The target is a bacterial UPF0033 domain-containing protein.

Target sequence: MHDVTATLDITREVCPMTYVRTKLKLESLGSGAVLEVFLKGSEPLKNVPRSAREEGHEVLALEPRPDGTHRLLLRKQGR

Starting nanobody, numbered sequentially along the chain: EVQLLESGGGEVQPGGSLRLSCAASGFTLSSADMSWYRQAPGKQREWVSTIGSDGDTTYAESVKGRFTISRDNAKNTLYLQMSSLRAEDTAVYYCAALLLYGRGSDPYGFTIKKYWGQGTLVTVKP

Here is the predicted structure of the unmutated complex.
Amino acid sequence: MHDVTATLDITREVCPMTYVRTKLKLESLGSGAVLEVFLKGSEPLKNVPRSAREEGHEVLALEPRPDGTHRLLLRKQGR
Amino acid sequence: EVQLLESGGGEVQPGGSLRLSCAASGFTLSSADMSWYRQAPGKQREWVSTIGSDGDTTYAESVKGRFTISRDNAKNTLYLQMSSLRAEDTAVYYCAALLLYGRGSDPYGFTIKKYWGQGTLVTVKP
Repeated sequence: MHDVTATLDITREVCPMTYVRTKLKLESLGSGAVLEVFLKGSEPLKNVPRSAREEGHEVLALEPRPDGTHRLLLRKQGR
Repeated sequence: EVQLLESGGGEVQPGGSLRLSCAASGFTLSSADMSWYRQAPGKQREWVSTIGSDGDTTYAESVKGRFTISRDNAKNTLYLQMSSLRAEDTAVYYCAALLLYGRGSDPYGFTIKKYWGQGTLVTVKP
């Protein structure tokens, strides 16, 4: 169970803004914060979790939702 | 040039209140993600609170319910209202701005830059 620190909805965004908005939000949070991200589409599903891991953050969960979107939980690491 | 100048720090009794201000210049404050951080003696700088360009506010668990971040776009100024202050809130408080810079010819060529103020000291007396 994870207490969510912030929520970001990028279901209406397209590349490159999907990752840009996620990175901005993560940078604005403290270490250990949990960011809930709602995303849609095969490209963000692949790119956002991958890019977050490349930045050193932890992917806690990635779950499909009934409306065709996905719920991604990220924990900000370091900084 | 981007500048951030904090003010409003001082000495306060436990349980007291203070309002910190951060005057921003060189950018439109509402276009940035704006944050407060603090650094207690001998400790690493820690995140306190953020107000996003979209107006969304977030808080570290240690200050939630006691601190309120806000902004006045007409004055280009960020605020932190601190209430129910405790000894562990003693720190230098820093204003920070996150700005997004793009490259015109590359749709993936962007840079996020973080700018810091000089800090303002808050001391909660024992």

All structures and outcomes described here are computed predictions, and none has been checked by experiment.

## T58E in CDR2

The T58E mutant probably binds less strongly than the starting design, our first incumbent. The binder's Thr58 rests against target Ala6 and Leu29, and a long, charged glutamate is likely a poor partner for those nonpolar side chains. The mutant has no reliable pose to confirm this.

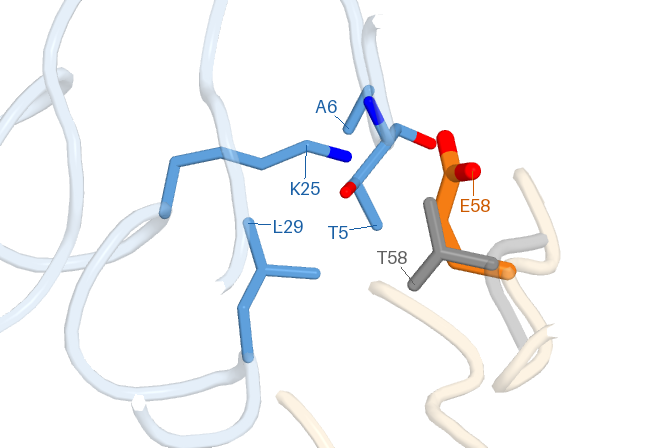
T58E beside target Thr5, Ala6, Lys25 and Leu29, with the old side chain gray, the new one orange and the target's residues blue. Only one of the repeated predictions is pictured each time, with dashes for its possible hydrogen bonds; a bond that most other predictions lack is treated as absent in the text.

## S35T in CDR1

The predicted affinity conferred by S35T roughly equals that of the incumbent, which stays in place. Binder Ser35 only grazes target Ser28. Threonine keeps the hydroxyl and adds a methyl group that seems to matter little, although its placement is uncertain.

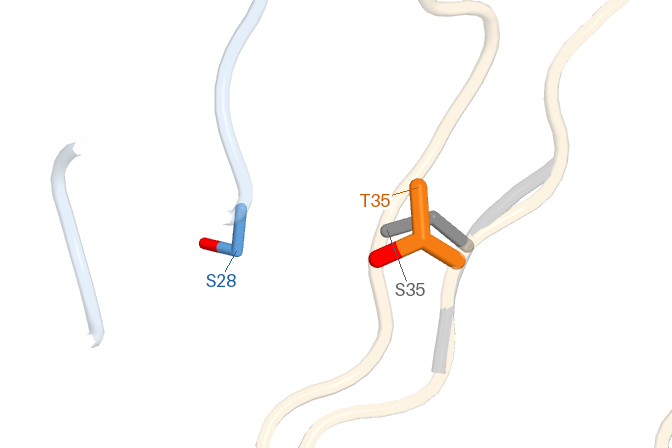
S35T beside target Ser28.

## F110V in CDR3

If you make F110V in this binder, predicted binding goes down. Phe110 lies against target Val20. The mutant cannot be placed with confidence, but valine, though still hydrophobic, may be too short to cover the same surface.

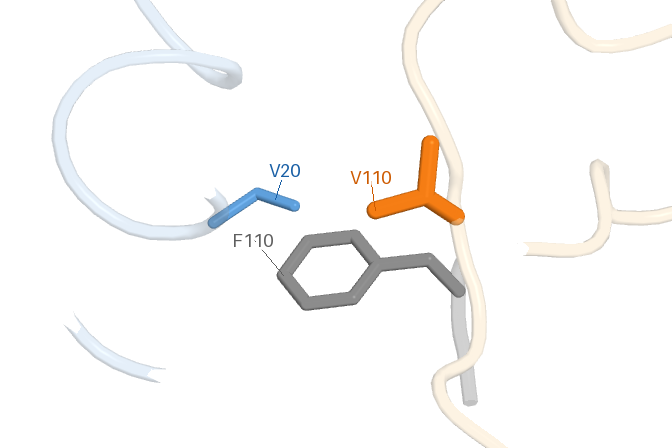
F110V beside target Val20.

## L98E in CDR3

Due to L98E, the modelled interaction is undermined. Binder Leu98 sits against target Glu27 and Ser28. The new contacts are uncertain, but glutamate would trade nonpolar packing for a negative charge that Glu27 could repel.

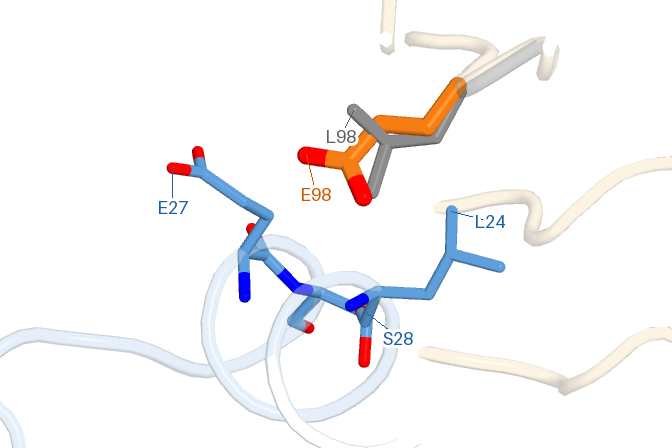
The L98E mutant laid onto the incumbent's pose, near target Leu24, Glu27 and Ser28.

## I112F in CDR3

For I112F, the predicted outcome is a loss of affinity. Binder Ile112 nestles against Lys23 and Leu24 on a target helix. A rigid aromatic ring may fit that spot less well, though no dependable pose shows how.

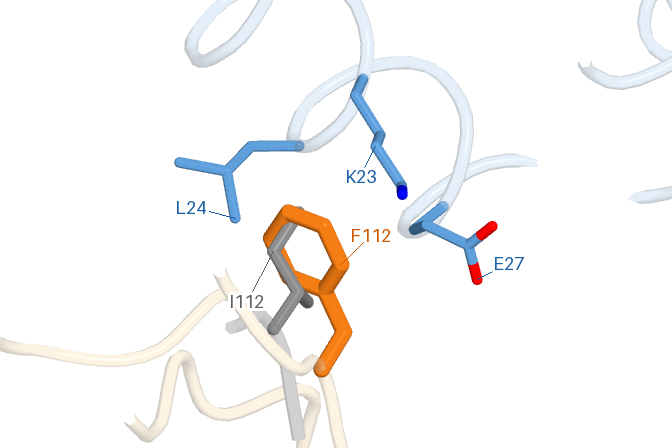
I112F beside target Lys23, Leu24 and Glu27.

## L98R in CDR3

Taken alone, L98R is predicted to bind the target less tightly than the incumbent. Because binder Leu98 touches target Glu27, you might expect arginine to form a salt bridge, but no convincing pose emerges. With both charges faring poorly, the position seems ill suited to long, charged side chains.

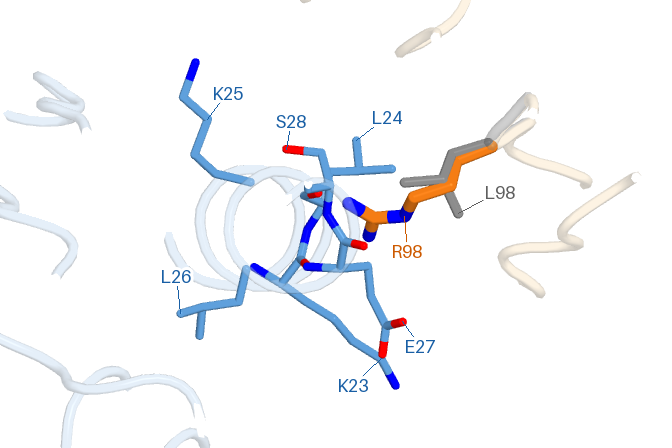
The L98R mutant laid onto the incumbent's pose, near target Lys23 through Ser28.

## I112L in CDR3

The I112L mutant is expected to bind less strongly than the incumbent. Leucine matches isoleucine in size but branches one carbon farther out. Its contacts are unresolved, yet this result and I112F suggest that packing against target Lys23 and Leu24 depends on shape as well as hydrophobicity.

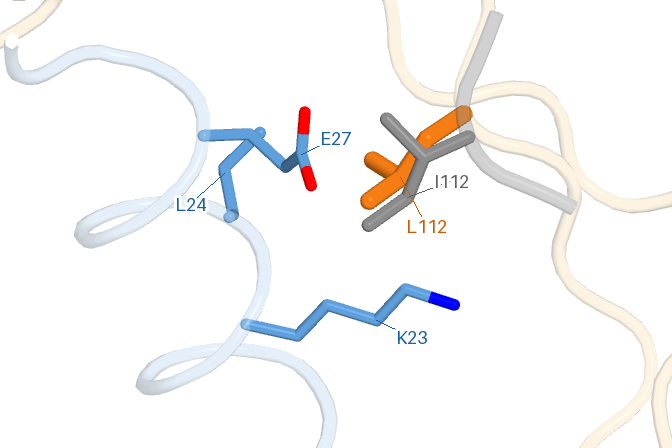
I112L beside target Lys23, Leu24 and Glu27.

## L100Y in CDR3

The computed affinity conferred by L100Y trails that of the incumbent. Binder Leu100 makes an aliphatic contact with target Val20. Tyrosine's flat ring and polar tip may be a poor substitute, though the mutant's binding geometry is unclear.

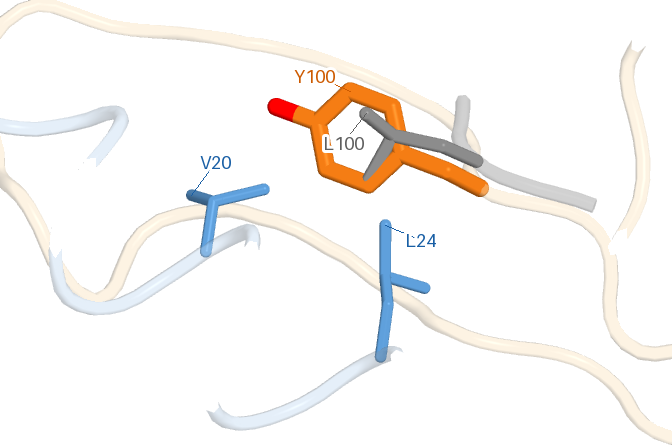
L100Y beside target Val20 and Leu24.

## L100W in CDR3

If you make L100W, modelled binding to the target goes down. Tryptophan offers far more nonpolar surface than leucine, but yields no trustworthy pose. The space beside target Val20 may not suit so large a ring.

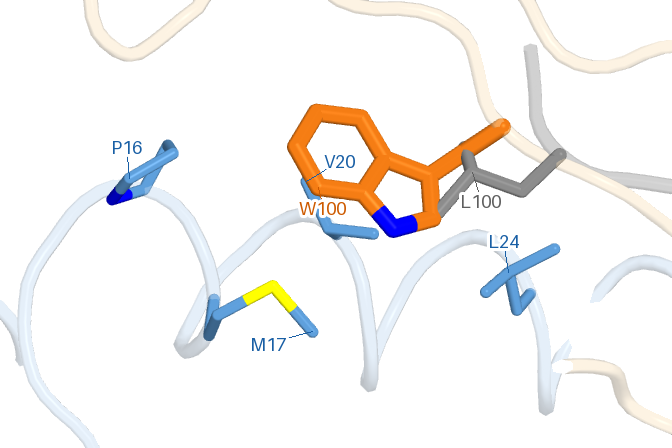
L100W beside target Pro16, Met17, Val20 and Leu24.

## S35Y in CDR1

Due to S35Y, the predicted interaction is undermined. Binder Ser35 makes only slight contact with target Ser28, and where the tyrosine would settle is uncertain. Since threonine is tolerated, the position may have room only for small side chains.

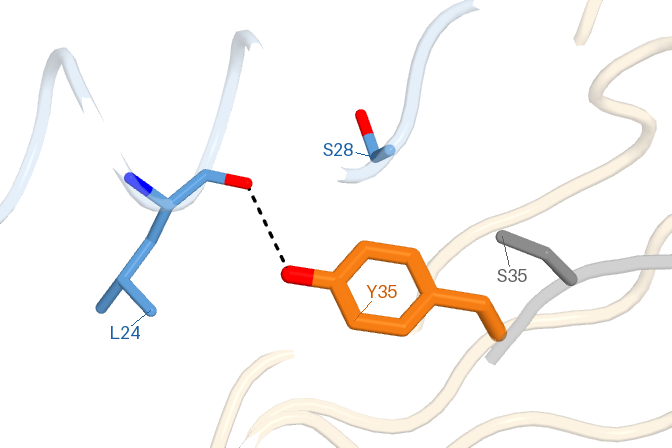
S35Y beside target Leu24 and Ser28.

## L100I in CDR3

For L100I, the prediction is a loss of affinity. Isoleucine branches next to the backbone, which could spoil the fit that leucine has against target Val20. The mutant's pose is too doubtful to tell.

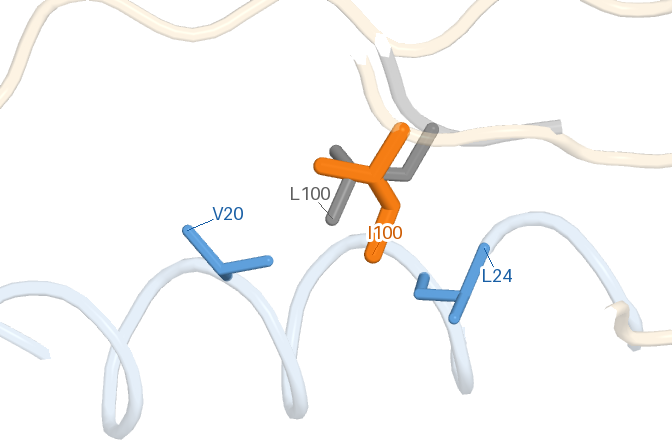
L100I beside target Val20 and Leu24.

## L98N in CDR3

Taken alone, L98N is predicted to bind about as tightly as the incumbent. Where leucine leans on target Glu27 and Ser28, asparagine forms hydrogen bonds to the Glu27 backbone and to Ser28. Binder Asp33 also gains packing and a hydrogen bond with Ser28.

These polar contacts may just repay the lost leucine packing and the cost of shedding water. A compact, neutral amide is tolerated where charged residues are not, but it brings no clear gain, so Leu98 stays.

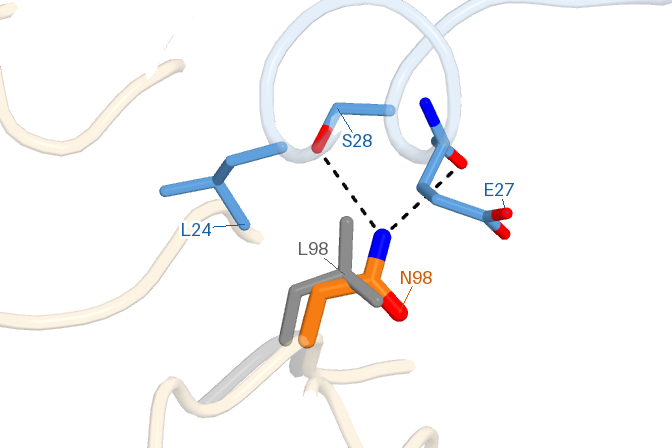
L98N beside target Leu24, Glu27 and Ser28.

## T58N in CDR2

The T58N mutant is predicted to bind far more strongly, and it becomes the incumbent. Asn58 keeps threonine's contacts with target Ala6 and Leu29 and adds a hydrogen bond to target Lys25.

The likely advantage is a new polar contact at no cost in packing. Glutamate could in principle also pair with lysine, yet it fares poorly here, so the shorter reach or neutrality of asparagine seems to matter.

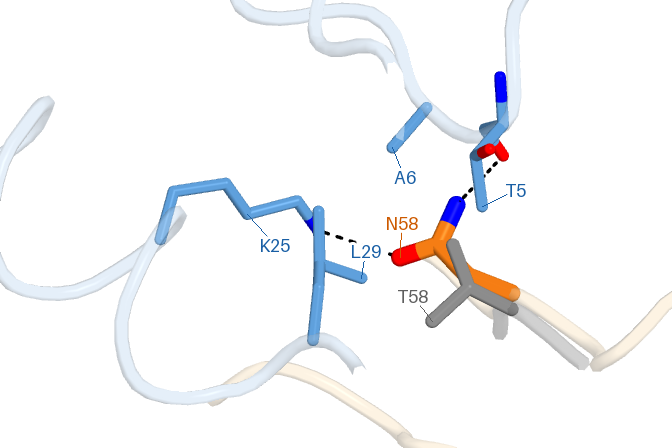
T58N beside target Thr5, Ala6, Lys25 and Leu29.

## G52D in CDR2

The predicted affinity conferred by G52D exceeds that of the incumbent, and the swap is carried forward with T58N. Binder Gly52 has no stable contact with the target, whereas Asp52 forms a salt bridge with target Lys25.

Meanwhile, binder Asp56 loses its own salt bridge to that lysine. The bridge thus changes hands, and the gain suggests that position 52 presents a carboxylate at a better distance or angle.

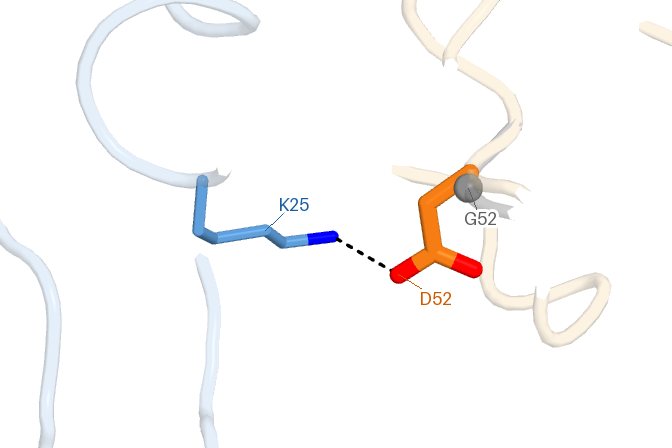
G52D beside target Lys25.

## L100F in CDR3

If you make L100F in this incumbent, predicted binding drops sharply. Phenylalanine keeps leucine's contact with target Val20 and also reaches target Leu24, while binder Asp33 loses its contact with Leu24. The ring may be crowding a neighbor, so it pays to look beyond the swapped residue when judging a new contact.

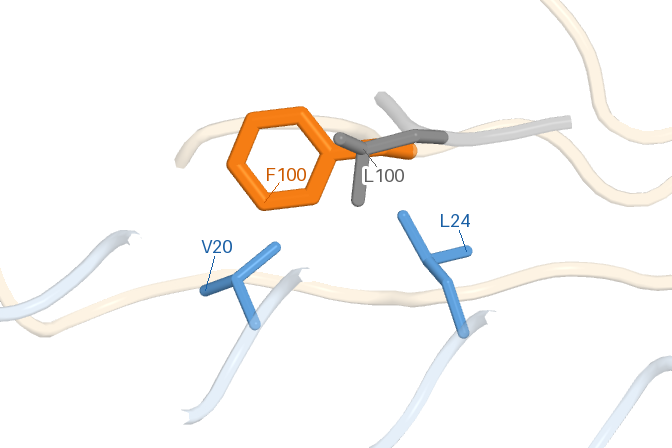
L100F beside target Val20 and Leu24.

## L100M in CDR3

Due to L100M, the computed interaction is undermined. Methionine lies against target Val20 as leucine does, but binder Asp33 again parts from target Leu24. The longer side chain may disturb local packing, with its flexibility perhaps making it less disruptive than phenylalanine.

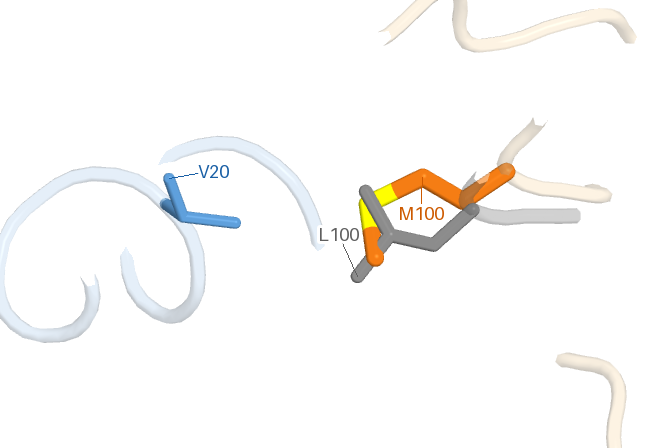
L100M beside target Val20.

## L100I with Asp52 and Asn58

For L100I in the current incumbent, the predicted outcome is a large loss of affinity. This time the contacts can be read: isoleucine only brushes target Val20, against which leucine packs. That supports the idea that branching near the backbone leaves the side chain short of its partner.

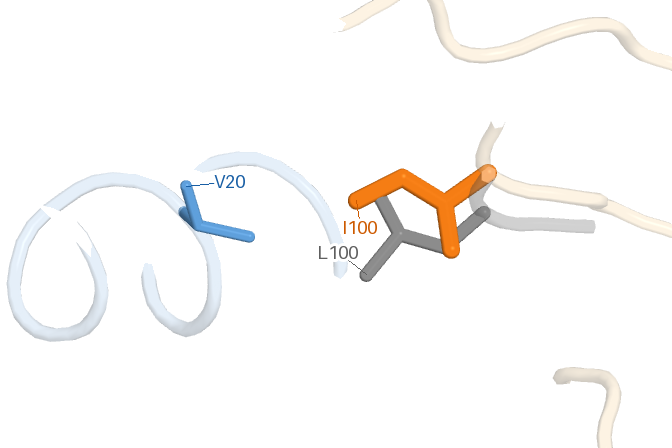
L100I beside target Val20.

## D106S in CDR3

As a single swap, D106S is expected to bind the target more tightly than the incumbent, and it joins G52D/T58N. Binder Asp106 has no lasting target contact, and Ser106 merely skims target Pro16.

The larger changes are nearby. Binder Pro107 now rests on target Pro16, binder Tyr108 lets go of it, and binder Phe110 gains contact with target Met17. The benefit is probably indirect, with a small, neutral residue letting the loop settle differently against this nonpolar patch.

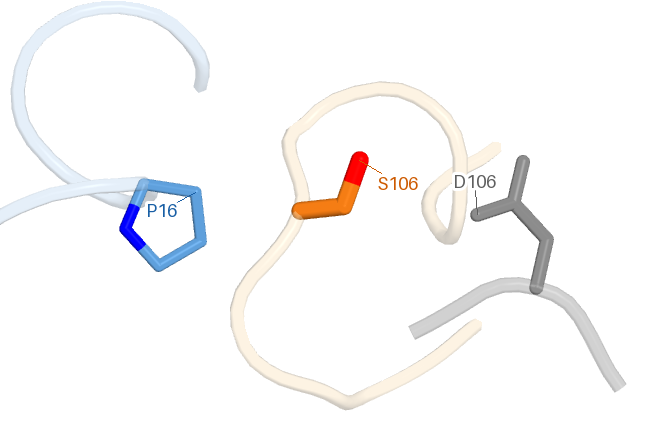
D106S near target Pro16, with the previous binder laid onto the new pose.

## L100Y with Asp52, Asn58 and Ser106

This L100Y mutant is predicted to bind far less strongly than the incumbent. Tyrosine keeps the contact with target Val20 and adds target Leu24, and binder Ser35 gains a hydrogen bond to the backbone of target Ser28.

However, binder Asp33 loses target Leu24, and binder Phe110 loses target Pro16 and Met17. As with phenylalanine, accommodating the ring appears to cost more elsewhere than it earns locally, and Leu100 stays.

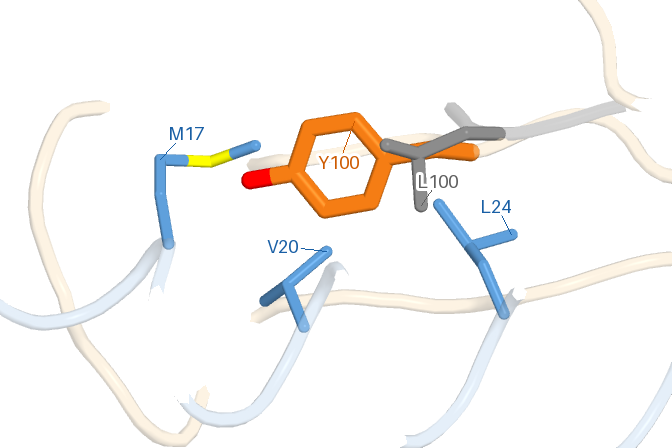
L100Y beside target Met17, Val20 and Leu24.

## What the target wants

The best design overall is G52D/T58N/D106S. It has a confidently modelled interface and is predicted to bind far more strongly than the start.

Its sequence: EVQLLESGGGEVQPGGSLRLSCAASGFTLSSADMSWYRQAPGKQREWVSTIDSDGDTNYAESVKGRFTISRDNAKNTLYLQMSSLRAEDTAVYYCAALLLYGRGSSPYGFTIKKYWGQGTLVTVKP

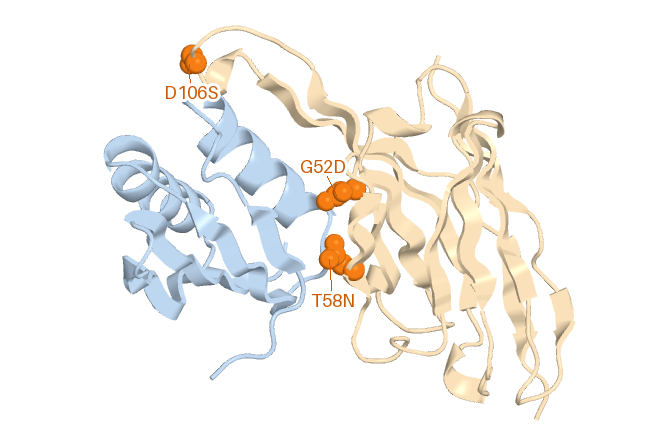
The whole final complex, with the target pale blue, the binder pale orange and the side chains that differ from the start as orange spheres.

The predictions favor a binder that follows the target's helical stretch from Pro16 to Ser28 with a polar CDR2 and nonpolar CDR3 contacts. In CDR2, they favor aspartate at 52 to pair with target Lys25, and asparagine at 58. In the final model, that asparagine hydrogen-bonds to target Lys25 and the Thr5 backbone while resting on Ala6 and Leu29.

Several binder residues that are never swapped support this region. Asp54 forms a salt bridge with target Arg21, and Asp33 touches target Leu24 and Ser28. Thr50 and framework Trp47 hydrogen-bond to the backbone of target Ser28, and Trp47 also covers target Thr5, Leu29 and Gly30.

In CDR3, the predictions favor particular hydrophobic shapes: Leu100 on target Val20, Phe110 across target Pro16, Met17 and Val20, and Ile112 against target Lys23, Leu24 and Glu27. Serine is preferred to aspartate at 106, where it accompanies the packing of binder Pro107 on target Pro16. Position 98 takes leucine or, at least in the starting design, asparagine.

The predictions disfavor glutamate at binder position 58, long charged residues at 98, a bulky ring at 35, shrinking 110 to valine, and every replacement tried at 100 and 112. At those two positions, even exchanging leucine and isoleucine is expected to weaken binding.